Designing a minibinder against 5-oxoprolinase subunit A

The target is subunit A of 5-oxoprolinase from Pseudomonadota, and the binder is a 91-residue miniprotein.

Target sequence: MRININADIGESFGRFKVGHDEALMPMIGSANVACGMHAGDPGIMVETIRAAIANGVSIGAHPGFNDIWGFGRRQIRMRPLDLEYFVTYQIGALQALARGQGASVTHVKPHGALNNMAHIDEDYAMAIGRGIKTADPELIYVANVGSEMAKAAERLGLKVAYESYVDRVYDDDGRMRSRERPDAVIHDPQQAANQVLRFIEEKAIISSSGKRIPAQIHTFCVHGDEPTAVPVMQAVRSALHAAGIEVVPLPTLLG

Starting binder: GRRRRRLVYKMWLKFPNYTILLQYSVDEDDPNLITITIYVYDNDDDDEDNVRRYEKEVRKDDDDDDFDVFFYAREFLESVVDELEEERRRR

Co-folded model of the target and the binder:
Amino acid sequence: MRININADIGESFGRFKVGHDEALMPMIGSANVACGMHAGDPGIMVETIRAAIANGVSIGAHPGFNDIWGFGRRQIRMRPLDLEYFVTYQIGALQALARGQGASVTHVKPHGALNNMAHIDEDYAMAIGRGIKTADPELIYVANVGSEMAKAAERLGLKVAYESYVDRVYDDDGRMRSRERPDAVIHDPQQAANQVLRFIEEKAIISSSGKRIPAQIHTFCVHGDEPTAVPVMQAVRSALHAAGIEVVPLPTLLG
Amino acid sequence: GRRRRRLVYKMWLKFPNYTILLQYSVDEDDPNLITITIYVYDNDDDDEDNVRRYEKEVRKDDDDDDFDVFFYAREFLESVVDELEEERRRR
Repeated sequence: MRININADIGESFGRFKVGHDEALMPMIGSANVACGMHAGDPGIMVETIRAAIANGVSIGAHPGFNDIWGFGRRQIRMRPLDLEYFVTYQIGALQALARGQGASVTHVKPHGALNNMAHIDEDYAMAIGRGIKTADPELIYVANVGSEMAKAAERLGLKVAYESYVDRVYDDDGRMRSRERPDAVIHDPQQAANQVLRFIEEKAIISSSGKRIPAQIHTFCVHGDEPTAVPVMQAVRSALHAAGIEVVPLPTLLG
Repeated sequence: GRRRRRLVYKMWLKFPNYTILLQYSVDEDDPNLITITIYVYDNDDDDEDNVRRYEKEVRKDDDDDDFDVFFYAREFLESVVDELEEERRRR
């Protein structure tokens, strides 16, 4: 049994570090590398690429809105064509930097508000997908289970990795609970590990009420910026190991 | 009683020798009254009660469609970081 684990990496900016990149990198299969709009800069991107290579972690683009101080978590309205170009631009920037390090970009996962909007908005989901396809039709579109992004990847003929989250509570509609609620994030390592194993075993998202929402899941994400990210991921990795489940990069899993 | 505030945003940041929690909240009775809160944890200090707390209130005008809380949050955070650097240099 093989699965992917991904994390948002390279999300430092200016004078500040964000997240737990060094500690998380050895525990994931794929890195979503910030492309300089919501976080990161070219220097951080290169350092992150090098760290991913050193740890055998596949490299993907993590495009976000041009909103560094809001960390790309505020909704910004863009025309679909402008969004398409904006996504292509960010992927291309990472592709050029990765090539300079002898590596290639293999997936794309939208960040923050862009991801949340594209989950429910067909035009946004399709614009992202067209941007991905323009950059490289072999790129894997990482898409939340049940999202318009998953449908867009299929319609565009892109490889798709269906995603769920290690550290987020799910509600009965199959959606992650709003971050504005105090109970949206799972901080307890054992609870997070139990969630991941149960989603794999049940082939479903399990909501907080116990409702089973059938789903194919290829990859699980941890939010690296949370202070509990490292112990949560350690517990998840221990549980996967004990269950005989191997963590592999997305290109290995999806070809 | 005391005024109640609704937390809207938080972000953990690391700066050399410090861990910082940046937050903003909105007054429950006045949506134009925003409080930016910065908690600073010294990475060399294991005492959890030894956290520094900085606050700044900002009022959004009703007709200011260009209001951006992060303009004020950035300015406030940079001033706090400058103070921390100054203090560290004196050690």

The site consists mostly of loops. It includes the target's F13, R15 to H20, E180 and D225 to P227, along with helical W69 and G70 and nearby F71, R73 and R74. All structures and outcomes here are computed predictions, untested by experiment. Substitutions always refer to the binder.

1. In D68N/L77V/E78Y, loop residue D68 starts out salt-bridged to target R74. In the helix, L77 packs on target F16 and W69, and E78 pairs with target R15. The variant is predicted to grip far less firmly than the starting design, and no reliable pose emerges. Removing two negative charges that face arginines is a plausible cause.

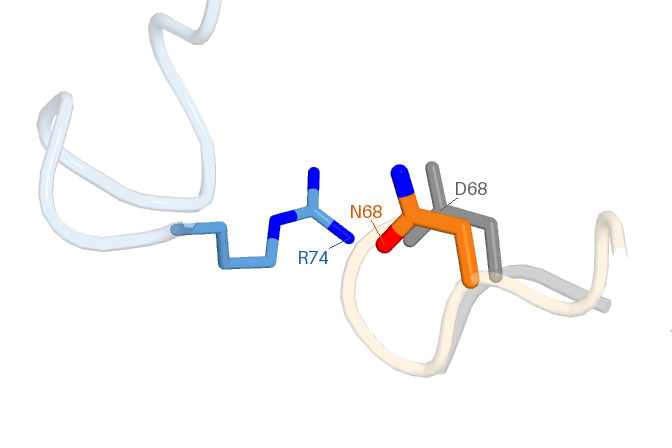
D68N near target R74, overlaid on the earlier pose, with the old side chain gray, the new one orange and target residues blue. These views use one predicted model apiece and draw its polar contacts as dashes; only those that persist from model to model count as bonds in the text.

2. V8K/V81A changes a first-strand valine with no steady target contact and a helix valine lying against target R15 and F16. Once these substitutions are made, the binder is expected to hold more tightly, and both are kept. K8 forms a salt bridge with target E180, while A81 still touches target F16. The new charge pair may explain the gain, though the smaller helix residue could also contribute.

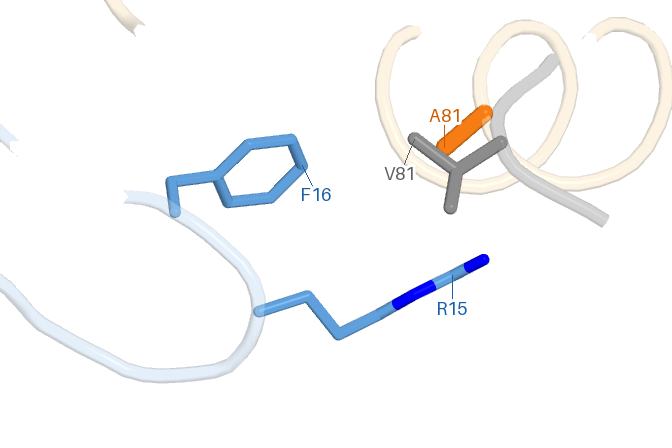
V81A beside target R15 and F16.

3. W12V/D82E/E85W replaces a strand tryptophan resting on target P227 and two helix carboxylates paired with target R15. Predicted affinity falls far below that of the best design so far, and the binder has no dependable placement. Valine offers little of tryptophan's broad face, and tryptophan at 85 cannot supply a charge, so either loss could matter.

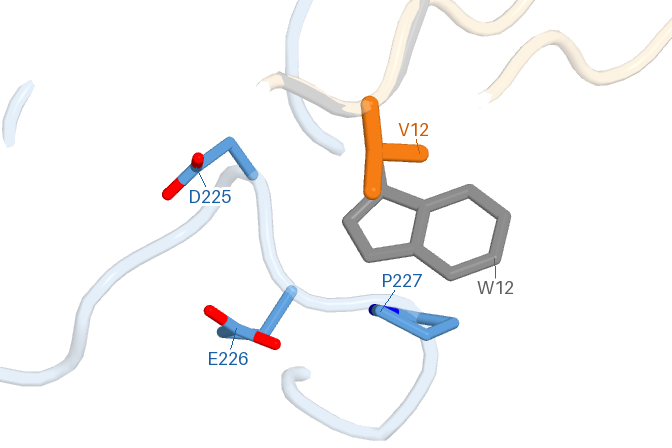
W12V overlaid on the earlier pose, near target D225, E226 and P227.

4. Y9F/M11Q/K14R alters the first strand. Y9 touches target G70 and R73, hydrogen-bonding to the former's backbone, and M11 packs on target F13, V18 and F71. K14 pairs backbones with target K17 and hydrogen-bonds to target G19 and H20. With these substitutions we see tighter predicted binding, and all are carried forward. F9 packs on target F71 and R73, Q11 hydrogen-bonds to target R73, and R14 keeps the bonds to target K17 and G19. Binder W12 also gains contact with target D225 and E226, suggesting that the strand as a whole seats better.

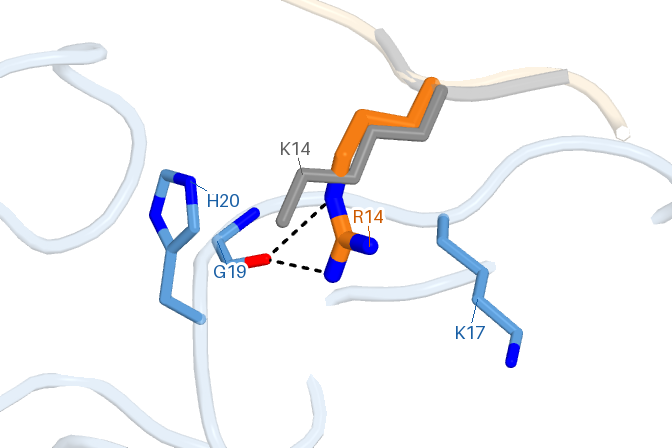
K14R beside target K17, G19 and H20.

5. D68G/A81G removes the loop side chain paired with target R74 and the helix methyl group touching target F16. This yields a binder modelled to grip far less firmly, with no trustworthy pose. Besides giving up those contacts, glycine adds flexibility and may destabilize the helix.

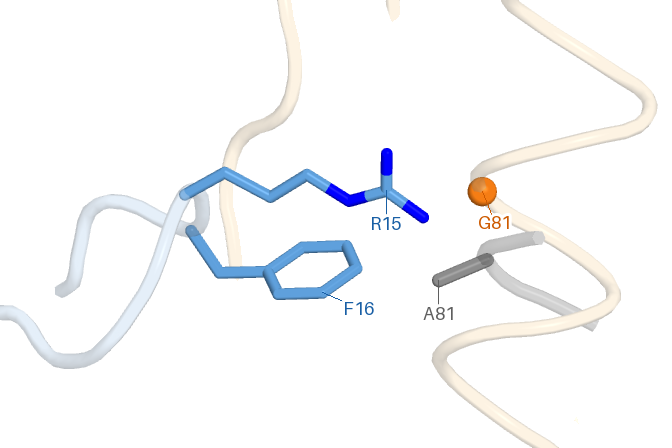
A81G near target R15 and F16.

6. K10M/L22A changes K10, whose backbone hydrogen-bonds to target R73, and second-strand L22, which packs on target F71. The binder is now expected to hold far more loosely. M10 retains the backbone bond, but A22 loses its contact, binder F9 and L13 also leave target F71, and Q11 loses its hydrogen bond. The leucine may support a hydrophobic cluster around that ring, although its effect is not isolated.

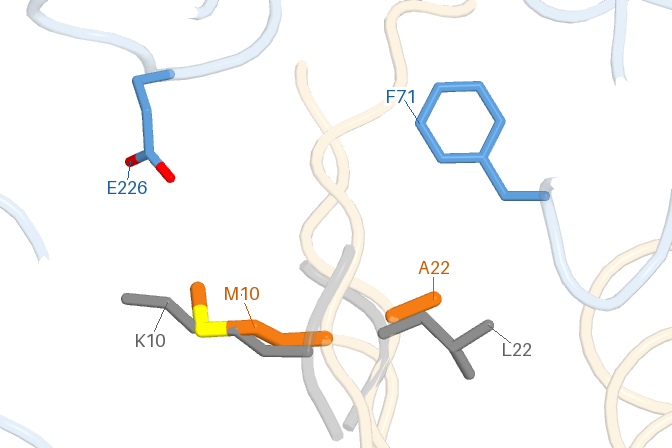
K10M and L22A with target F71 and E226.

7. In R14D/P16V/E78I, the original arginine contacts target K17 and G19, the loop proline grazes target R15, and the glutamate at this stage packs on target W69. Predicted affinity is roughly retained, so the best design so far stands. D14 preserves the backbone pairing with target K17, V16 makes no steady contact, and I78 still meets target W69. Backbone pairing needs no particular charge, which may explain why the reversal is tolerated.

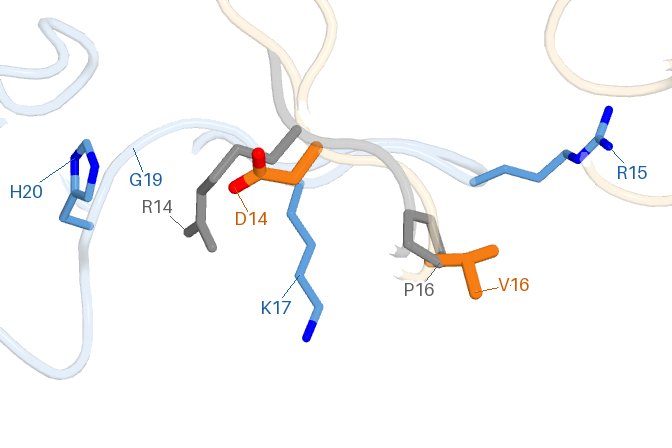
R14D and P16V with target R15, K17, G19 and H20.

8. L7F/F70R/D82N replaces a strand leucine that brushes target E180, a helix phenylalanine lying on target G70 and R74, and an aspartate paired with target R15. We see far looser predicted binding and no reliable pose. Electrostatics may be responsible, since the variant puts a positive charge near one target arginine and removes a negative charge from another.

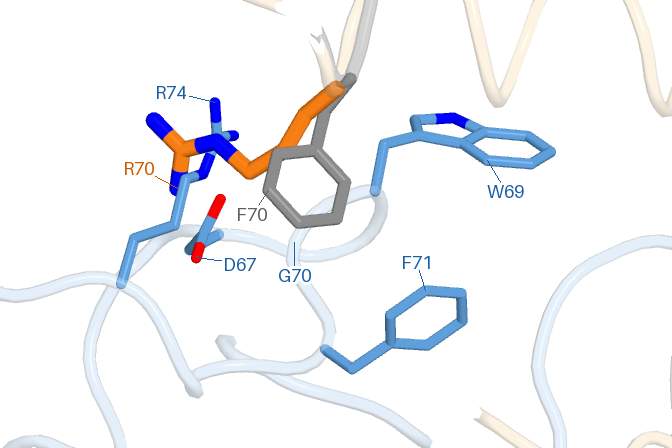
F70R overlaid on the earlier pose, among target D67, W69, G70, F71 and R74.

9. L7E/R14M changes the leucine at the fringe of target E180 and the arginine running along target K17 and G19. The resulting binder is predicted to grip about as firmly, and is not adopted. E7 remains peripheral, while M14 keeps the backbone pairing and packs on target K17, G19 and H20. Again, the main chain at 14 seems to matter more than the charge.

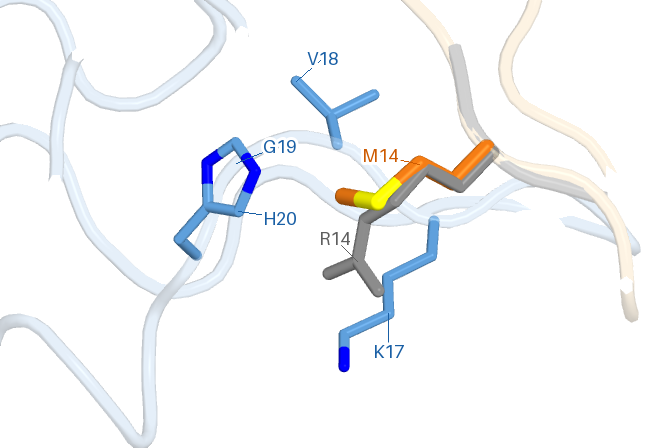
R14M alongside target K17, V18, G19 and H20.

10. In Q11D/R74Y/E85V, strand residue Q11 initially contacts target F71 and R73. The binder's helical R74 lies on target W69, and E85 pairs with target R15. Once these are replaced, the modelled hold is far looser and the placement uncertain. Valine cannot form the salt bridge, and the shorter, charged aspartate may sit poorly beside an aromatic ring.

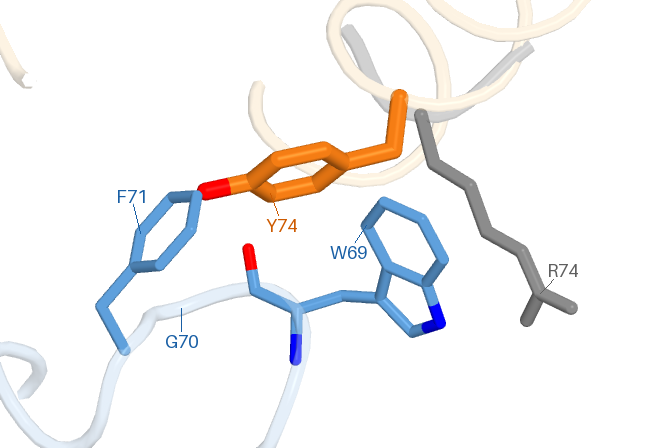
Binder R74Y overlaid on the earlier pose, near target W69, G70 and F71.

11. L7V/F9Y/P16S alters two residues that only skim target E180 and R15, plus F9, which packs on target F71 and R73. Predicted affinity is about unchanged, and nothing is carried forward. V7 stays marginal and S16 makes no steady contact. Y9 keeps target R73 but leaves target F71, as do binder L13 and L22, and Q11 loses its hydrogen bond. New helix contacts with target W69 and F16 may compensate.

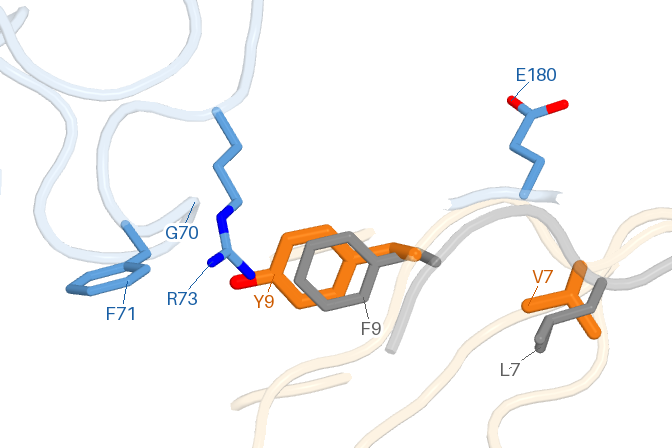
F9Y and L7V with target G70, F71, R73 and E180.

12. F9Y/D68N/L77V changes the same phenylalanine, the aspartate paired with target R74, and the leucine on target F16. Here we see looser predicted binding. Y9 again leaves target F71, V77 still reaches target F16, and N68 only grazes target R74. Because F9Y is tolerated in variant 11, the lost salt bridge or the smaller helix residue is the likelier cause.

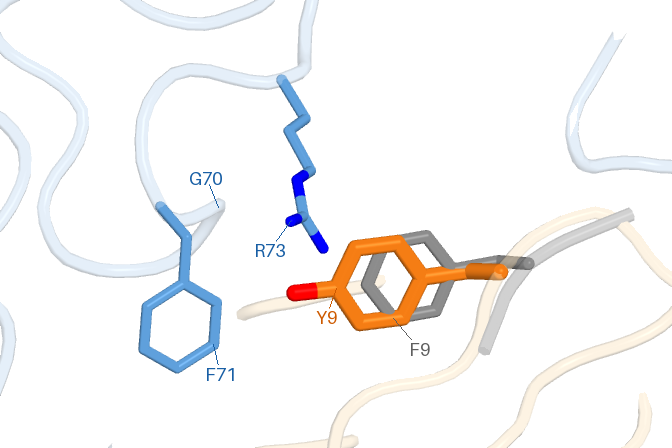
F9Y beside target G70, F71 and R73.

13. L77M/E78L/D82E alters helix residues that contact target F16, W69 and R15, respectively. It yields a binder expected to grip less firmly. M77 and L78 each pack on both target aromatics, but E82 makes no steady contact. The added packing apparently fails to offset the lost salt bridge, and glutamate's extra length may misplace the charge.

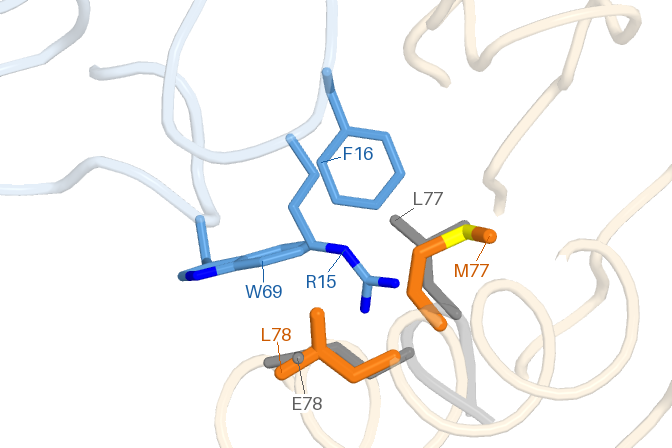
E78L and L77M with target R15, F16 and W69.

14. In K8T/R14P/F70L, the lysine initially pairs with target E180, the arginine shares backbone bonding with target K17, and the phenylalanine covers target G70 and R74. After substitution, the predicted hold is far looser, with no credible pose. Unlike aspartate or methionine, proline lacks a backbone NH and could disrupt pairing at 14, though the lost charge at 8 and ring at 70 may also count.

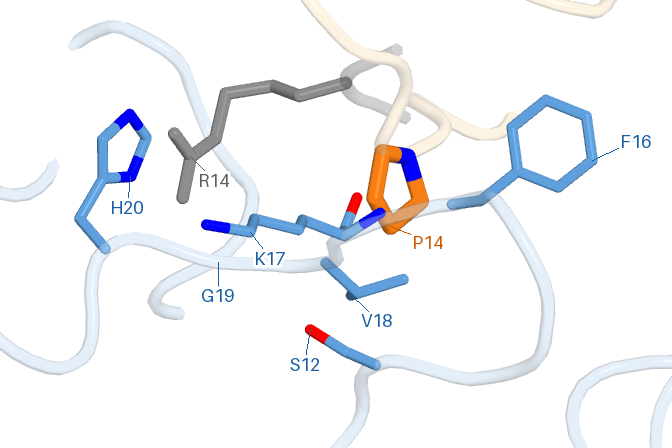
R14P overlaid on the earlier pose, near target S12 and F16 to H20.

15. F15H/P16E/A73V changes a strand phenylalanine packed on target R15 and F16, the proline skimming target R15, and a helix alanine without steady target contact. Predicted affinity improves over the best design so far, and all are kept. H15 retains the packing and adds a hydrogen bond to the backbone of target R15, a plausible source of the gain. E16 and V73 make no steady contact but could help indirectly, as binder F70 and A81 gain packing on target W69 and R15.

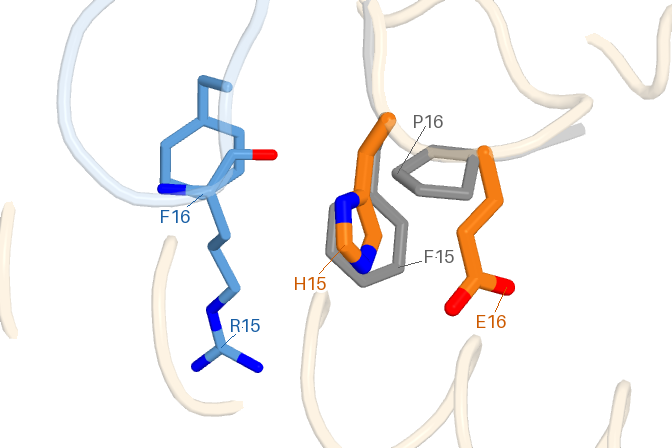
F15H and P16E near target R15 and F16.

16. W12F/D68K/A81L replaces the tryptophan that lies across target D225 to P227 and hydrogen-bonds to target E226, the aspartate paired with target R74, and the alanine against target R15 and F16. We see far looser predicted binding and no dependable placement. Phenylalanine lacks the indole's hydrogen-bond donor, lysine may repel the arginine, and leucine may crowd the helix face.

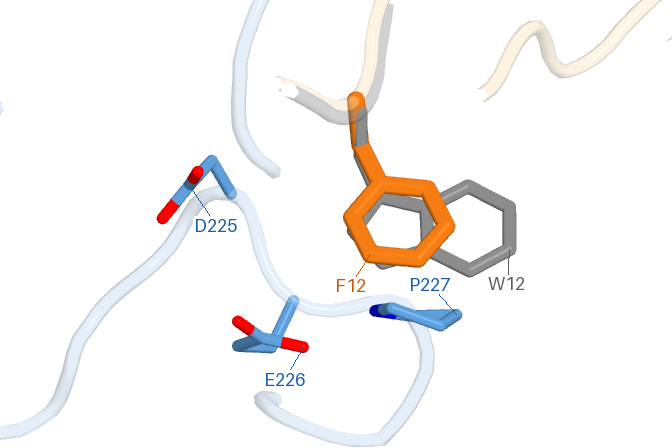
W12F overlaid on the earlier pose, beside target D225, E226 and P227.

17. P31E/F71D changes a loop residue and a helix residue of the binder, neither in steady contact with the target. The variant is predicted to grip just about as firmly, and is not adopted. Both new carboxylates also stay out of the interface, consistent with the neutral result.

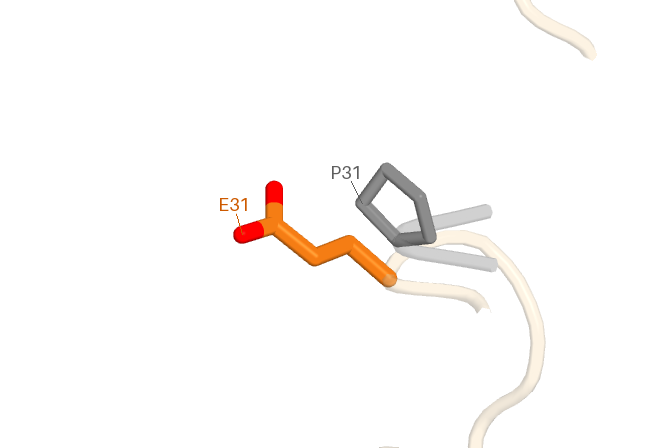
P31E, with no target residue close enough to be drawn.

The best design overall is variant 15, which carries V8K/Y9F/M11Q/K14R/F15H/P16E/A73V/V81A. It is predicted to bind far better than the starting design, with a confidently modelled interface.

Final binder: GRRRRRLKFKQWLRHENYTILLQYSVDEDDPNLITITIYVYDNDDDDEDNVRRYEKEVRKDDDDDDFDVFFYVREFLESVADELEEERRRR

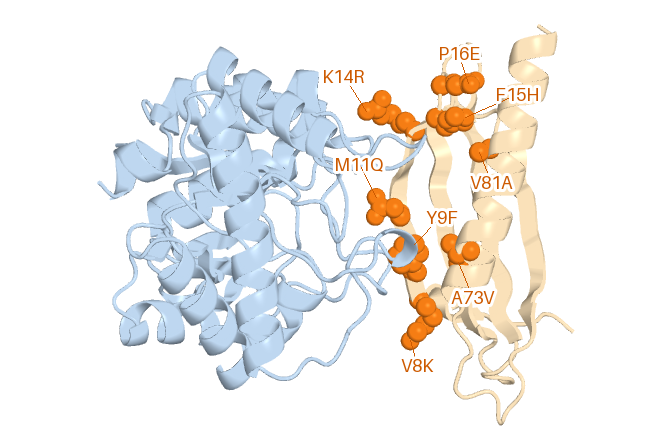
The final complex, with the target pale blue, the binder pale orange and side chains that differ from the start as orange spheres.

The predictions favor a binder that meets this target with a strand and a helix, although no substitution is tested alone. Along the strand, they favor lysine at 8 for target E180, an aromatic at 9 and glutamine at 11 near target R73, and tryptophan at 12 against target D225 to P227. Hydrophobic L13 covers target F13 and F16, and L22 appears to support the packing around target F71. Position 14 accepts varied side chains that preserve backbone pairing with target K17, while histidine at 15 combines packing with a hydrogen bond.

On the helix and the loop before it, the predictions favor acidic residues facing the target's arginines: D68 for target R74, and D82 and E85 for target R15, with E78 more replaceable. Binder F70, R74 and L77 supply packing around target W69 and F16, and a small alanine suits 81. They argue against removing or reversing those acidic charges, lengthening D82, shrinking W12 or L22, replacing F70, or placing proline at 14 or either glycine or leucine at 81.